Nanobody side chains at the surface of a HigA antidote protein

The target was a bacterial addiction module antidote protein of the HigA family: MATTHAVADAPPGEILLEEFMAPLGLSQNALGRALRVPPRRINEIVHGKRSITPDTALRLARYFGTSAQFWLNVQQNYDLAKSQRELDSVLADIVPHPDVAA

The starting binder was a nanobody (VHH): EVQLLESGGGLVQPGGSLRLSCAASGFTVNYSFLSWVRQAPGKGPEWVSGIIWNDGTTYYADSVQGRFTISRDNSKNTLYLQMNSLRAEDTAVYYCARSHLGLLRRAIERGDFVSRGQGTLVTVSS

Backbone model:
């Protein structure tokens, strides 16, 4: 029986590779040419060494027919999940303002 | 394992309404293009509507534009299809289907999907 895990925080490079590039048969060089960016940018995003910036999000959205917000959400969800894990004990020490709901 | 489970089908009179549900599990729904596809008796599959889960962008076939509304509920991992002003030609088995986001044009134009559920029957009849 397989265990289902939450996958809301998948790395942006994994999404680009597995949901877009691989199914479409696009190499990193071909995508770099299509987006008019150096292939190094694509490589670094795929390998998790570079974040998707608004500039990249706009190019990806134009080329793949998504919104730019989709790519920014993918990046932000990943960053938030990672930061939540890294800050867990620090956040537990922060006392909520008394005027907000519990 | 990817699972898509449709429900909410039934018998309805012309002009009536029905809401279909699709419970999704076993994949990253946020990074998928989810669709409703229908197959009328003796006919091939017809793509009806789709949504990019992450940002809520929706797509509709011309045949249902203005009558059907696709939506999702993140808290329940559930896709919906609100069908209004139903006609006899809407009679079909309705399937929930998933495709890679990069292939959404193939899904819309060719009906290419990675997975689909078992379907739920909608019958529009007097």
């Amino acid at each position: 029986m397989a265990t289902t895990h939450a996958v809301a925080d998948a790395p942006p490079g994994e999404i680009l590779l597995e949901e877009f590039m691989a199914p479409l048969g696009l190499s990193q060089n071909a995508l770099g040419r299509a987006l008019r960016v150096p292939p190094r940018r694509i490589n670094e995003i795929v390998h998790g060494k570079r974040s998707i910036t608004p500039d990249t999000a706009l190019r990806l959205a134009r080329y793949f027919g998504t919104s730019a917000q989709f790519w920014l959400n993918v990046q932000q969800n990943y960053d938030l999940a990672k930061s939540q894990r890294e800050l867990d004990s620090v956040l537990a020490d922060i006392v909520p303002h008394p005027d907000v709901a519990a | 394992e990817v699972q898509l489970l449709e429900s909410g089908g039934g018998l309805v009179q012309p002009g009536g309404s029905l809401r279909l549900s699709c419970a999704a599990s076993g994949f990253t729904v946020n990074y998928s293009f989810l669709s409703w596809v229908r197959q009328a008796p003796g006919k091939g599959p017809e793509w009806v509507s789709g949504i990019i889960w992450n940002d809520g962008t929706t797509y509709y076939a011309d045949s249902v534009q203005g009558r059907f509304t696709i939506s999702r509920d993140n808290s329940k991992n559930t896709l919906y299809l609100q069908m209004n002003s139903l006609r006899a030609e809407d009679t079909a088995v309705y399937y929930c289907a998933r495709s890679h986001l990069g292939l959404l044009r193939r899904a819309i134009e060719r009906g290419d999907f990675v997975s689909r559920g078992q379907g739920t029957l909608v019958t529009v009849s007097s």

The site was largely helical. It offered a hydrophobic surface, including target Ile15, Phe20, Leu24, Phe70 and Val74, along with the acidic target Glu19 and a loop around target Ala8. At the start, the nanobody's CDR1 lay against that loop, CDR2 against target Phe70, and CDR3 along target Glu19 to Leu24.

Residues not marked as the target's belong to the binder, and numbering is sequential along each chain rather than by an antibody scheme. All structures and binding effects here were computed, not measured. Each step changed the best design so far, called the incumbent.

Step 1, p.His100Pro in CDR3, left predicted binding about the same, and the starting design stayed. Proline lost the histidine's hydrogen bond to target Glu19 but still rested against target Glu19 and Pro23, suggesting that this bond was dispensable.

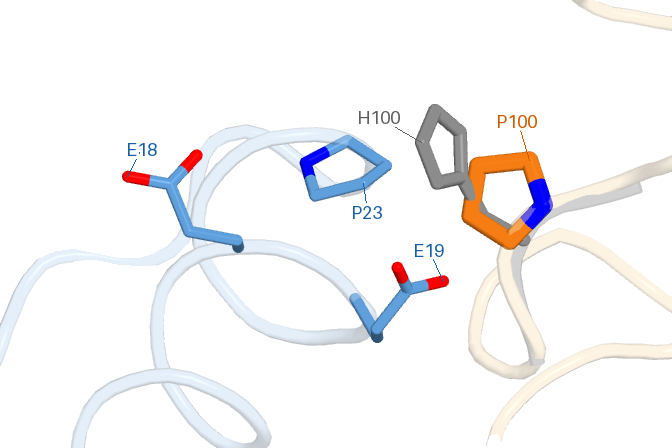
The change p.His100Pro beside target Glu19 and Pro23, with the old side chain gray, the new one orange and target residues blue. In every panel, a dashed line is a polar contact in that particular model; the discussion ignores those that don't recur across predictions.

Step 2 tried p.Arg106Leu in CDR3, which matched the incumbent in silico and was not kept. Arginine had only grazed target Pro23 and Leu24, and leucine made no lasting contact, so probably little was at stake.

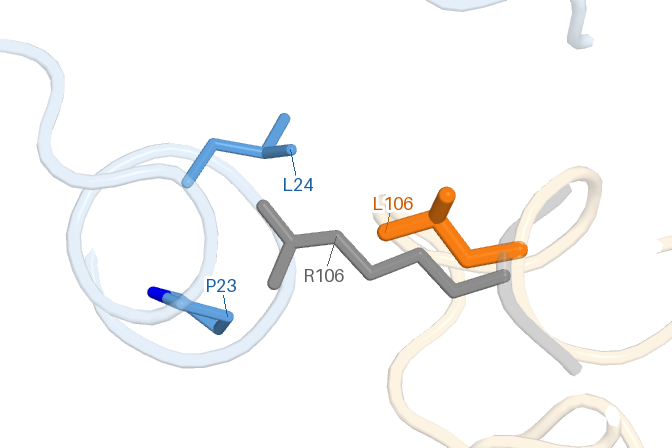
The change p.Arg106Leu with target Pro23 and Leu24.

Step 3, p.Asn54Leu + p.Leu104Phe + p.Val114Asp, was predicted to improve binding and became the incumbent. In CDR2, Leu54 gave up a hydrogen bond to target Asn73 but set a hydrophobic side chain against target Phe70. In CDR3, Phe104 reached target Gly65 where leucine had found no steady partner, while position 114 stayed out of contact. Either new side chain at the interface could have helped, and this step could not divide the credit.

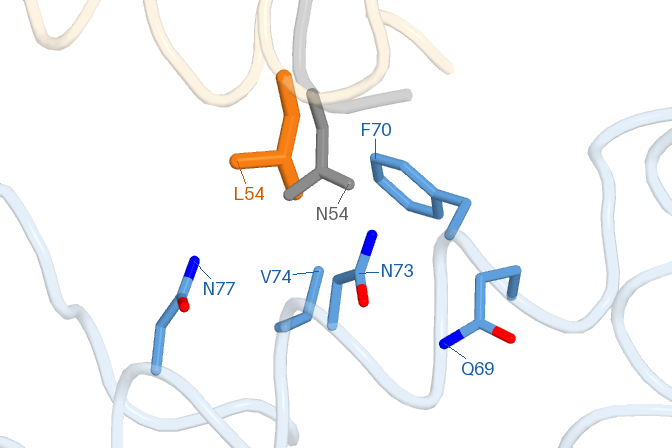
The change p.Asn54Leu near target Phe70, Asn73 and Val74.

In step 4, p.Thr28Asn + p.Tyr31Ile + p.Leu54Asn underperformed in silico and was dropped. In CDR1, position 28 remained marginal, while Ile31 touched target Ile15 and Glu19 but lacked tyrosine's hydrogen bond to the backbone of target Ala8. Asn54 regained its bond to target Asn73, and Ile52 lost contact with target Phe70. Either loop could have been responsible.

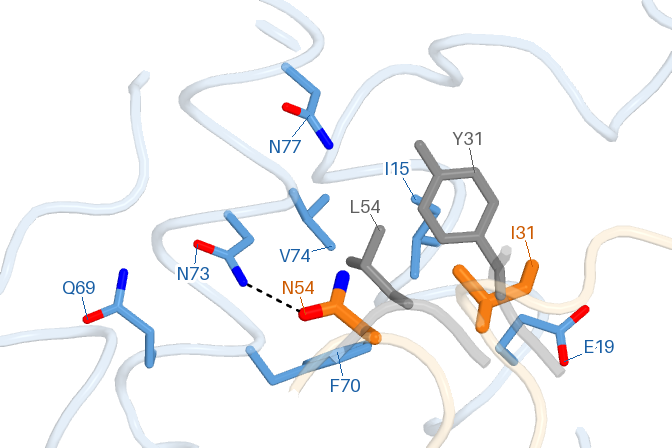
The changes p.Tyr31Ile + p.Leu54Asn among target Ile15, Glu19, Phe70 and Asn73.

Step 5 made p.Leu54Asn alone, which was predicted to impair binding, so leucine stayed. Asparagine still met target Phe70, but Ile52 came away from that ring and Phe104 from target Gly65. This reversal isolated a contribution from Leu54, whose greater nonpolar surface may have helped seat the other contacts.

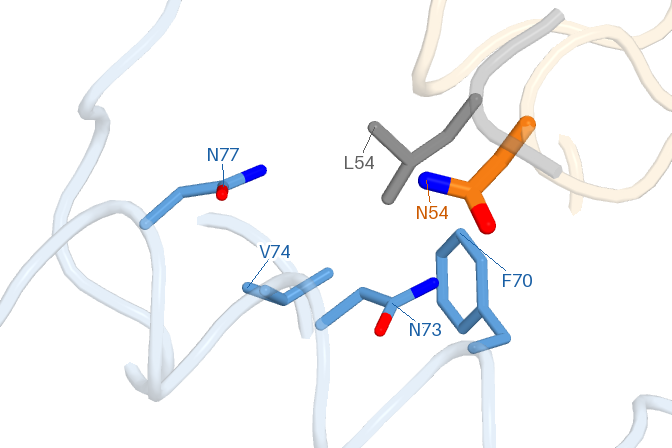
The change p.Leu54Asn beside target Phe70, Asn73 and Val74.

With p.Tyr31Val + p.Leu54Phe + p.Gly102Trp, step 6 underperformed severely in silico and was discarded. The binder could not be placed reliably, so its new contacts were unknown. Valine removed the hydrogen-bonding group of Tyr31, and tryptophan may have crowded the spot in CDR3 where Gly102 had bonded backbone to backbone with target Glu19.

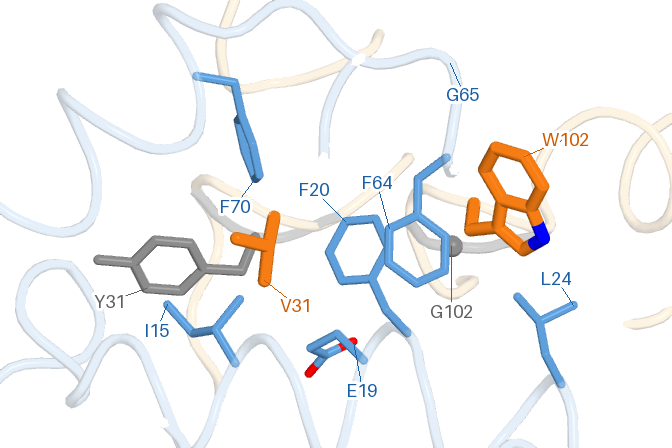
The changes p.Tyr31Val + p.Gly102Trp among target Ile15, Glu19, Phe20 and Phe64.

Step 7 introduced p.Asn30Pro in CDR1, which outperformed the incumbent in silico and was carried forward. Asparagine had only brushed target Ala8, whereas proline settled against it. The nonpolar ring suited alanine, and its restricted backbone may also have steadied the loop.

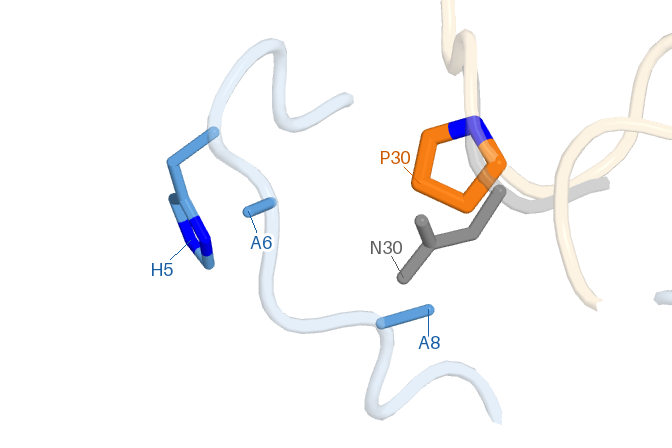
The change p.Asn30Pro beside target His5, Ala6 and Ala8.

In step 8, p.Leu101Pro in CDR3 was predicted to improve binding and joined the incumbent. Leucine had contacted target Phe20 and Phe70, with a backbone hydrogen bond to target Glu19. Proline, which has no amide hydrogen, lost that bond and lay against target Glu19 and Phe20. Meanwhile Leu54 gained contact with target Asn73 and Val74, and Asp55 with target Phe70, so the benefit may have come from a closer fit of CDR2.

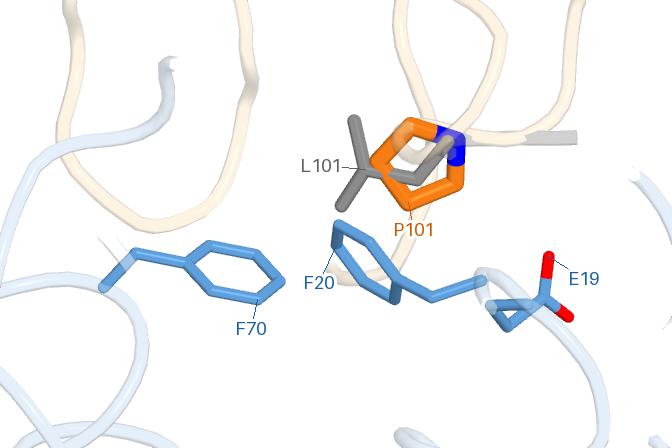
The change p.Leu101Pro with target Glu19, Phe20 and Phe70.

Step 9, p.Leu54Ala, was predicted to impair binding greatly and was rejected. Leucine had spanned target Phe70, Asn73 and Val74, while alanine packed against only the first. A new backbone hydrogen bond to target Asn73 apparently could not make up for the short reach of a methyl group.

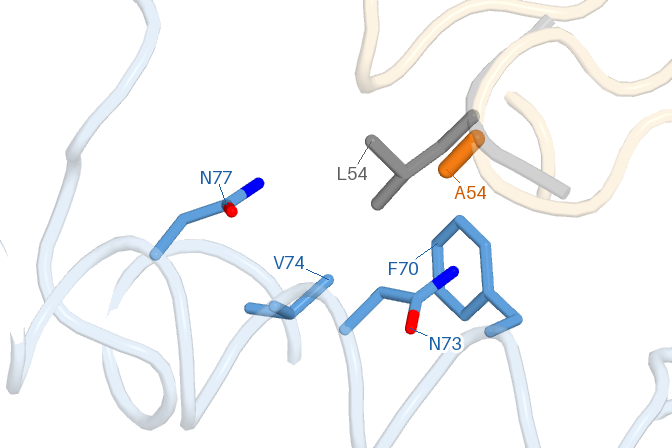
The change p.Leu54Ala near target Phe70, Asn73 and Val74.

Step 10 combined p.Pro30Ile + p.Leu54Tyr + p.Gly102Tyr and underperformed by a wide margin in silico, leaving the incumbent in place. No dependable pose emerged. The replaced residues had met target Ala8, Phe70 and Glu19, respectively. Bulk at position 102 was again a plausible cause, but so were an aromatic ring at 54 and the loss of Pro30.

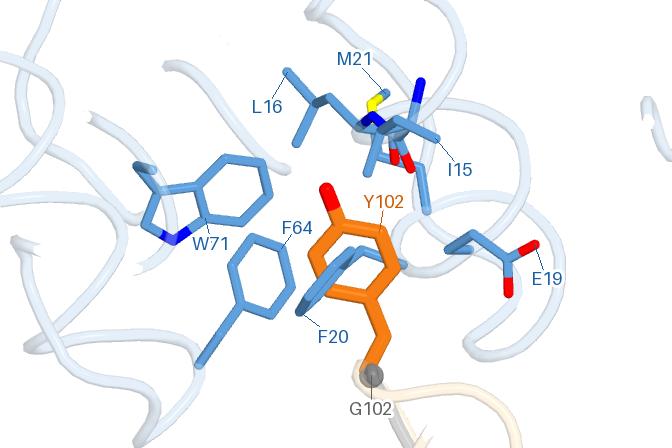
The change p.Gly102Tyr, overlaid on the incumbent's pose, among target Glu19, Phe20 and Phe64.

In step 11, p.Tyr31Glu was predicted to impair binding sharply and was set aside. Tyrosine had hydrogen-bonded to the backbone of target Ala8, Asp9 and Ala10 while lying against target Ala8, Ala10 and Ile15. With glutamate, the complex had no convincing arrangement. A flexible, charged side chain probably could not replace the ring in this largely nonpolar niche.

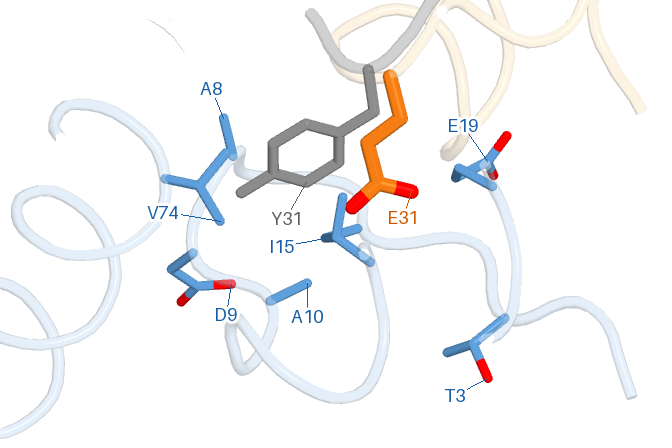
The change p.Tyr31Glu, overlaid on the incumbent's pose, near target Ala8, Asp9, Ala10 and Ile15.

Step 12, p.Leu54Asn + p.Gly56Asn + p.Ser99Thr, underperformed heavily in silico and was not retained. Asn54 traded leucine's broad contact for a glancing one with target Asn73. Asn56 skimmed target Gln69 where glycine had had no steady partner, and position 99 in CDR3 stayed out of contact. The binder also shifted, taking Pro30 and Tyr31 off their packing with target Ala8 and breaking the bond from Tyr31 to target Ala10. The disturbance thus seemed to spread to the unchanged CDR1.

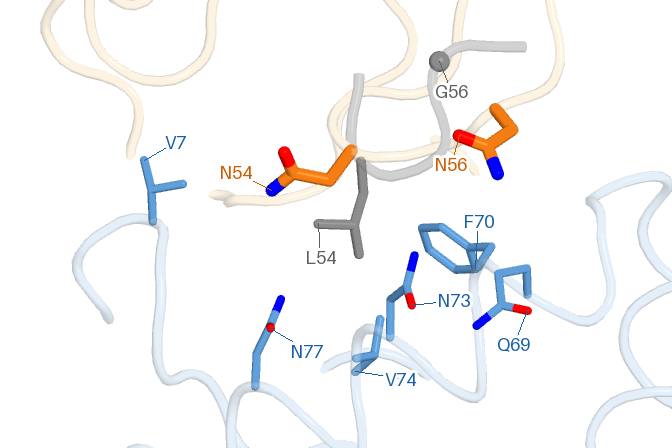
The changes p.Leu54Asn + p.Gly56Asn near target Gln69, Phe70 and Asn73.

For step 13, p.Leu103Trp in CDR3 was predicted to impair binding, and leucine remained. Tryptophan kept the contacts with target Pro23 and Leu24 and added a hydrogen bond to the former's backbone, while Pro101 gained contact with target Phe70. The contacts did not explain the decline.

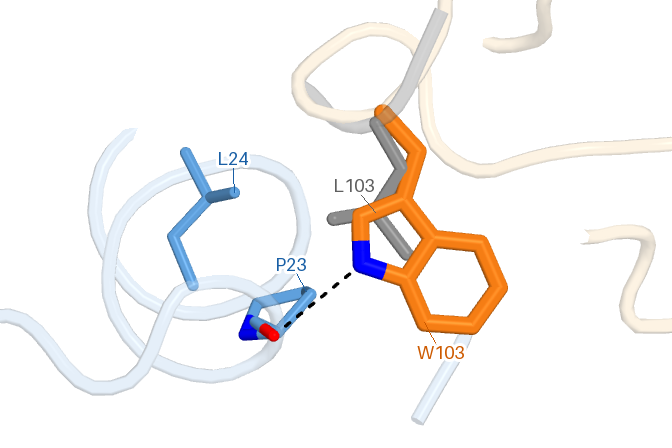
The change p.Leu103Trp beside target Pro23 and Leu24.

Step 14 repeated p.His100Pro on the newer incumbent, again with no appreciable effect on predicted binding, and histidine stayed. Packing against target Glu19 and Pro23 survived. The hydrogen bonds from His100 to target Glu19 and from Tyr31 to target Ala10 disappeared, seemingly at little cost.

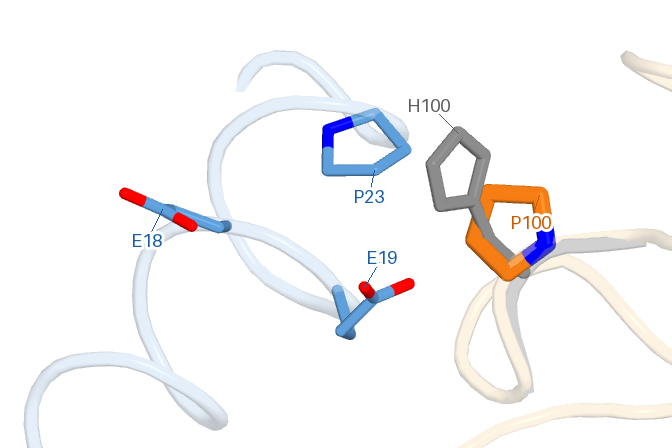
The change p.His100Pro with target Glu18, Glu19 and Pro23.

Step 15 brought p.Thr28Asp + p.Tyr31Phe + p.Asp55Asn, which was predicted to impair binding severely and was discarded. No trustworthy pose was found. In the incumbent, Thr28 had hydrogen-bonded to the backbone of target His5, Tyr31 to that of target Ala8 through Ala10, and Asp55 to target Ser67. Similar shapes with different polar groups apparently did not suffice, though the missing tyrosine hydroxyl could not be blamed alone.

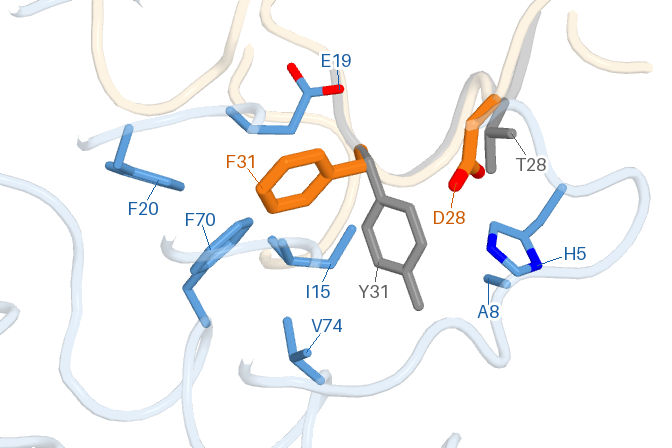
The changes p.Thr28Asp + p.Tyr31Phe, overlaid on the incumbent's pose, near target His5, Ala8 and Ile15.

In step 16, p.Leu54Asn + p.His100Pro + p.Phe104Pro greatly underperformed in silico and was dropped. Its placement was too uncertain to read. Alone, Asn54 had been unfavorable and Pro100 neutral. Replacing the Phe104 ring that had covered target Gly65 may have deepened the loss, as may the strain of further prolines in CDR3.

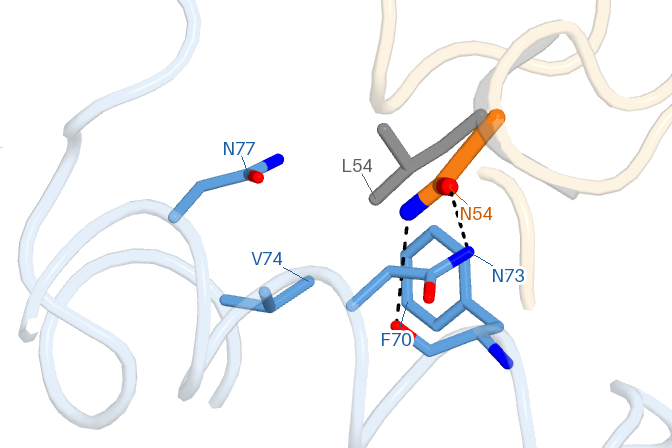
The change p.Leu54Asn with target Phe70, Asn73, Val74 and Asn77.

Step 17, p.Leu54Lys, drew level with the incumbent in silico without replacing it. Like leucine, lysine covered target Phe70, Asn73 and Val74, probably using its long hydrocarbon stem, and it added a backbone hydrogen bond to target Asn73. In CDR1, Phe27 gained contact with target Ala10, while Pro30 and Tyr31 lost their packing against target Ala8.

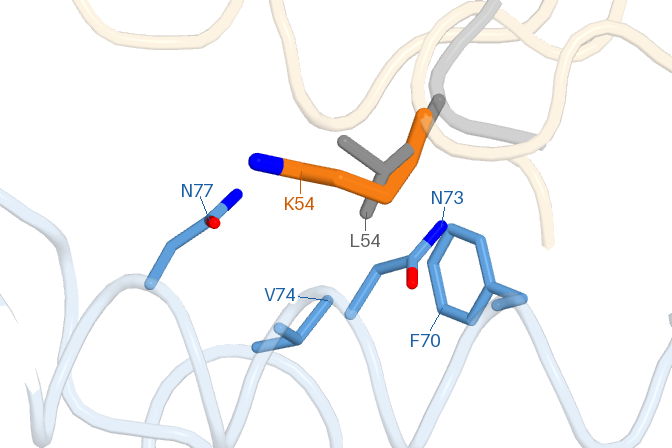
The change p.Leu54Lys beside target Phe70, Asn73 and Val74.

With p.Leu54Ile, step 18 left predicted binding essentially unchanged, so leucine was kept. Isoleucine likewise covered target Phe70, Asn73 and Val74, consistent with its similar size and chemistry. Its backbone hydrogen bond to target Asn73, and new contacts from Pro101 to target Phe70 and Phe104 to target Thr66, brought no evident advantage.

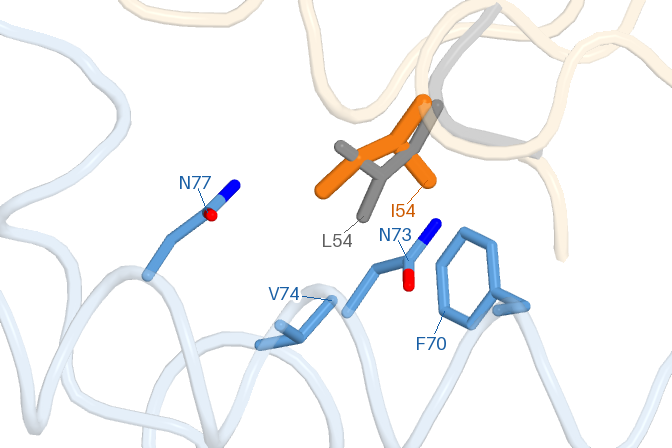
The change p.Leu54Ile near target Phe70, Asn73 and Val74.

The best design overall was the incumbent from step 8, carrying p.Asn30Pro + p.Asn54Leu + p.Leu101Pro + p.Leu104Phe + p.Val114Asp. It far outperformed the starting nanobody in silico, and its interface was predicted with confidence.

Its sequence was: EVQLLESGGGLVQPGGSLRLSCAASGFTVPYSFLSWVRQAPGKGPEWVSGIIWLDGTTYYADSVQGRFTISRDNSKNTLYLQMNSLRAEDTAVYYCARSHPGLFRRAIERGDFDSRGQGTLVTVSS

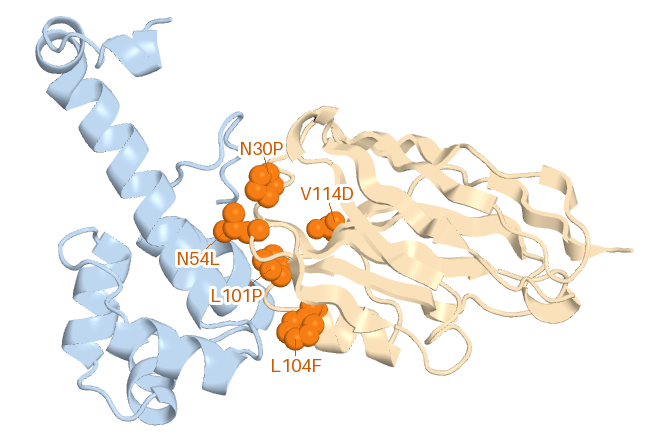
The whole final complex, with the target pale blue, the binder pale orange and side chains that differ from the start as orange spheres.

Against this target, the predictions favored tyrosine at position 31, offering a ring to target Ile15 and hydrogen bonds to the backbone around target Ala8. At 54 they favored enough hydrocarbon to span target Phe70, Asn73 and Val74, which leucine, isoleucine and lysine all supplied. Proline was preferred at 30, against target Ala8, and at 101, against target Glu19 and Phe20. The modelled interface also retained a salt bridge from Arg98 to target Glu19, the backbone bond of Gly102, Asp55 at target Ser67 and Phe104 over target Gly65, although none of these was tested alone.

The predictions disfavored glutamate at 31, alanine or asparagine at 54, and tryptophan in place of Leu103 over target Pro23 and Leu24. Other replacements of Tyr31, and aromatic rings at 54 and 102, fared poorly too, but only in combinations. Outside CDR1, well-fitted nonpolar contact generally appeared to matter more to predicted binding than an extra hydrogen bond.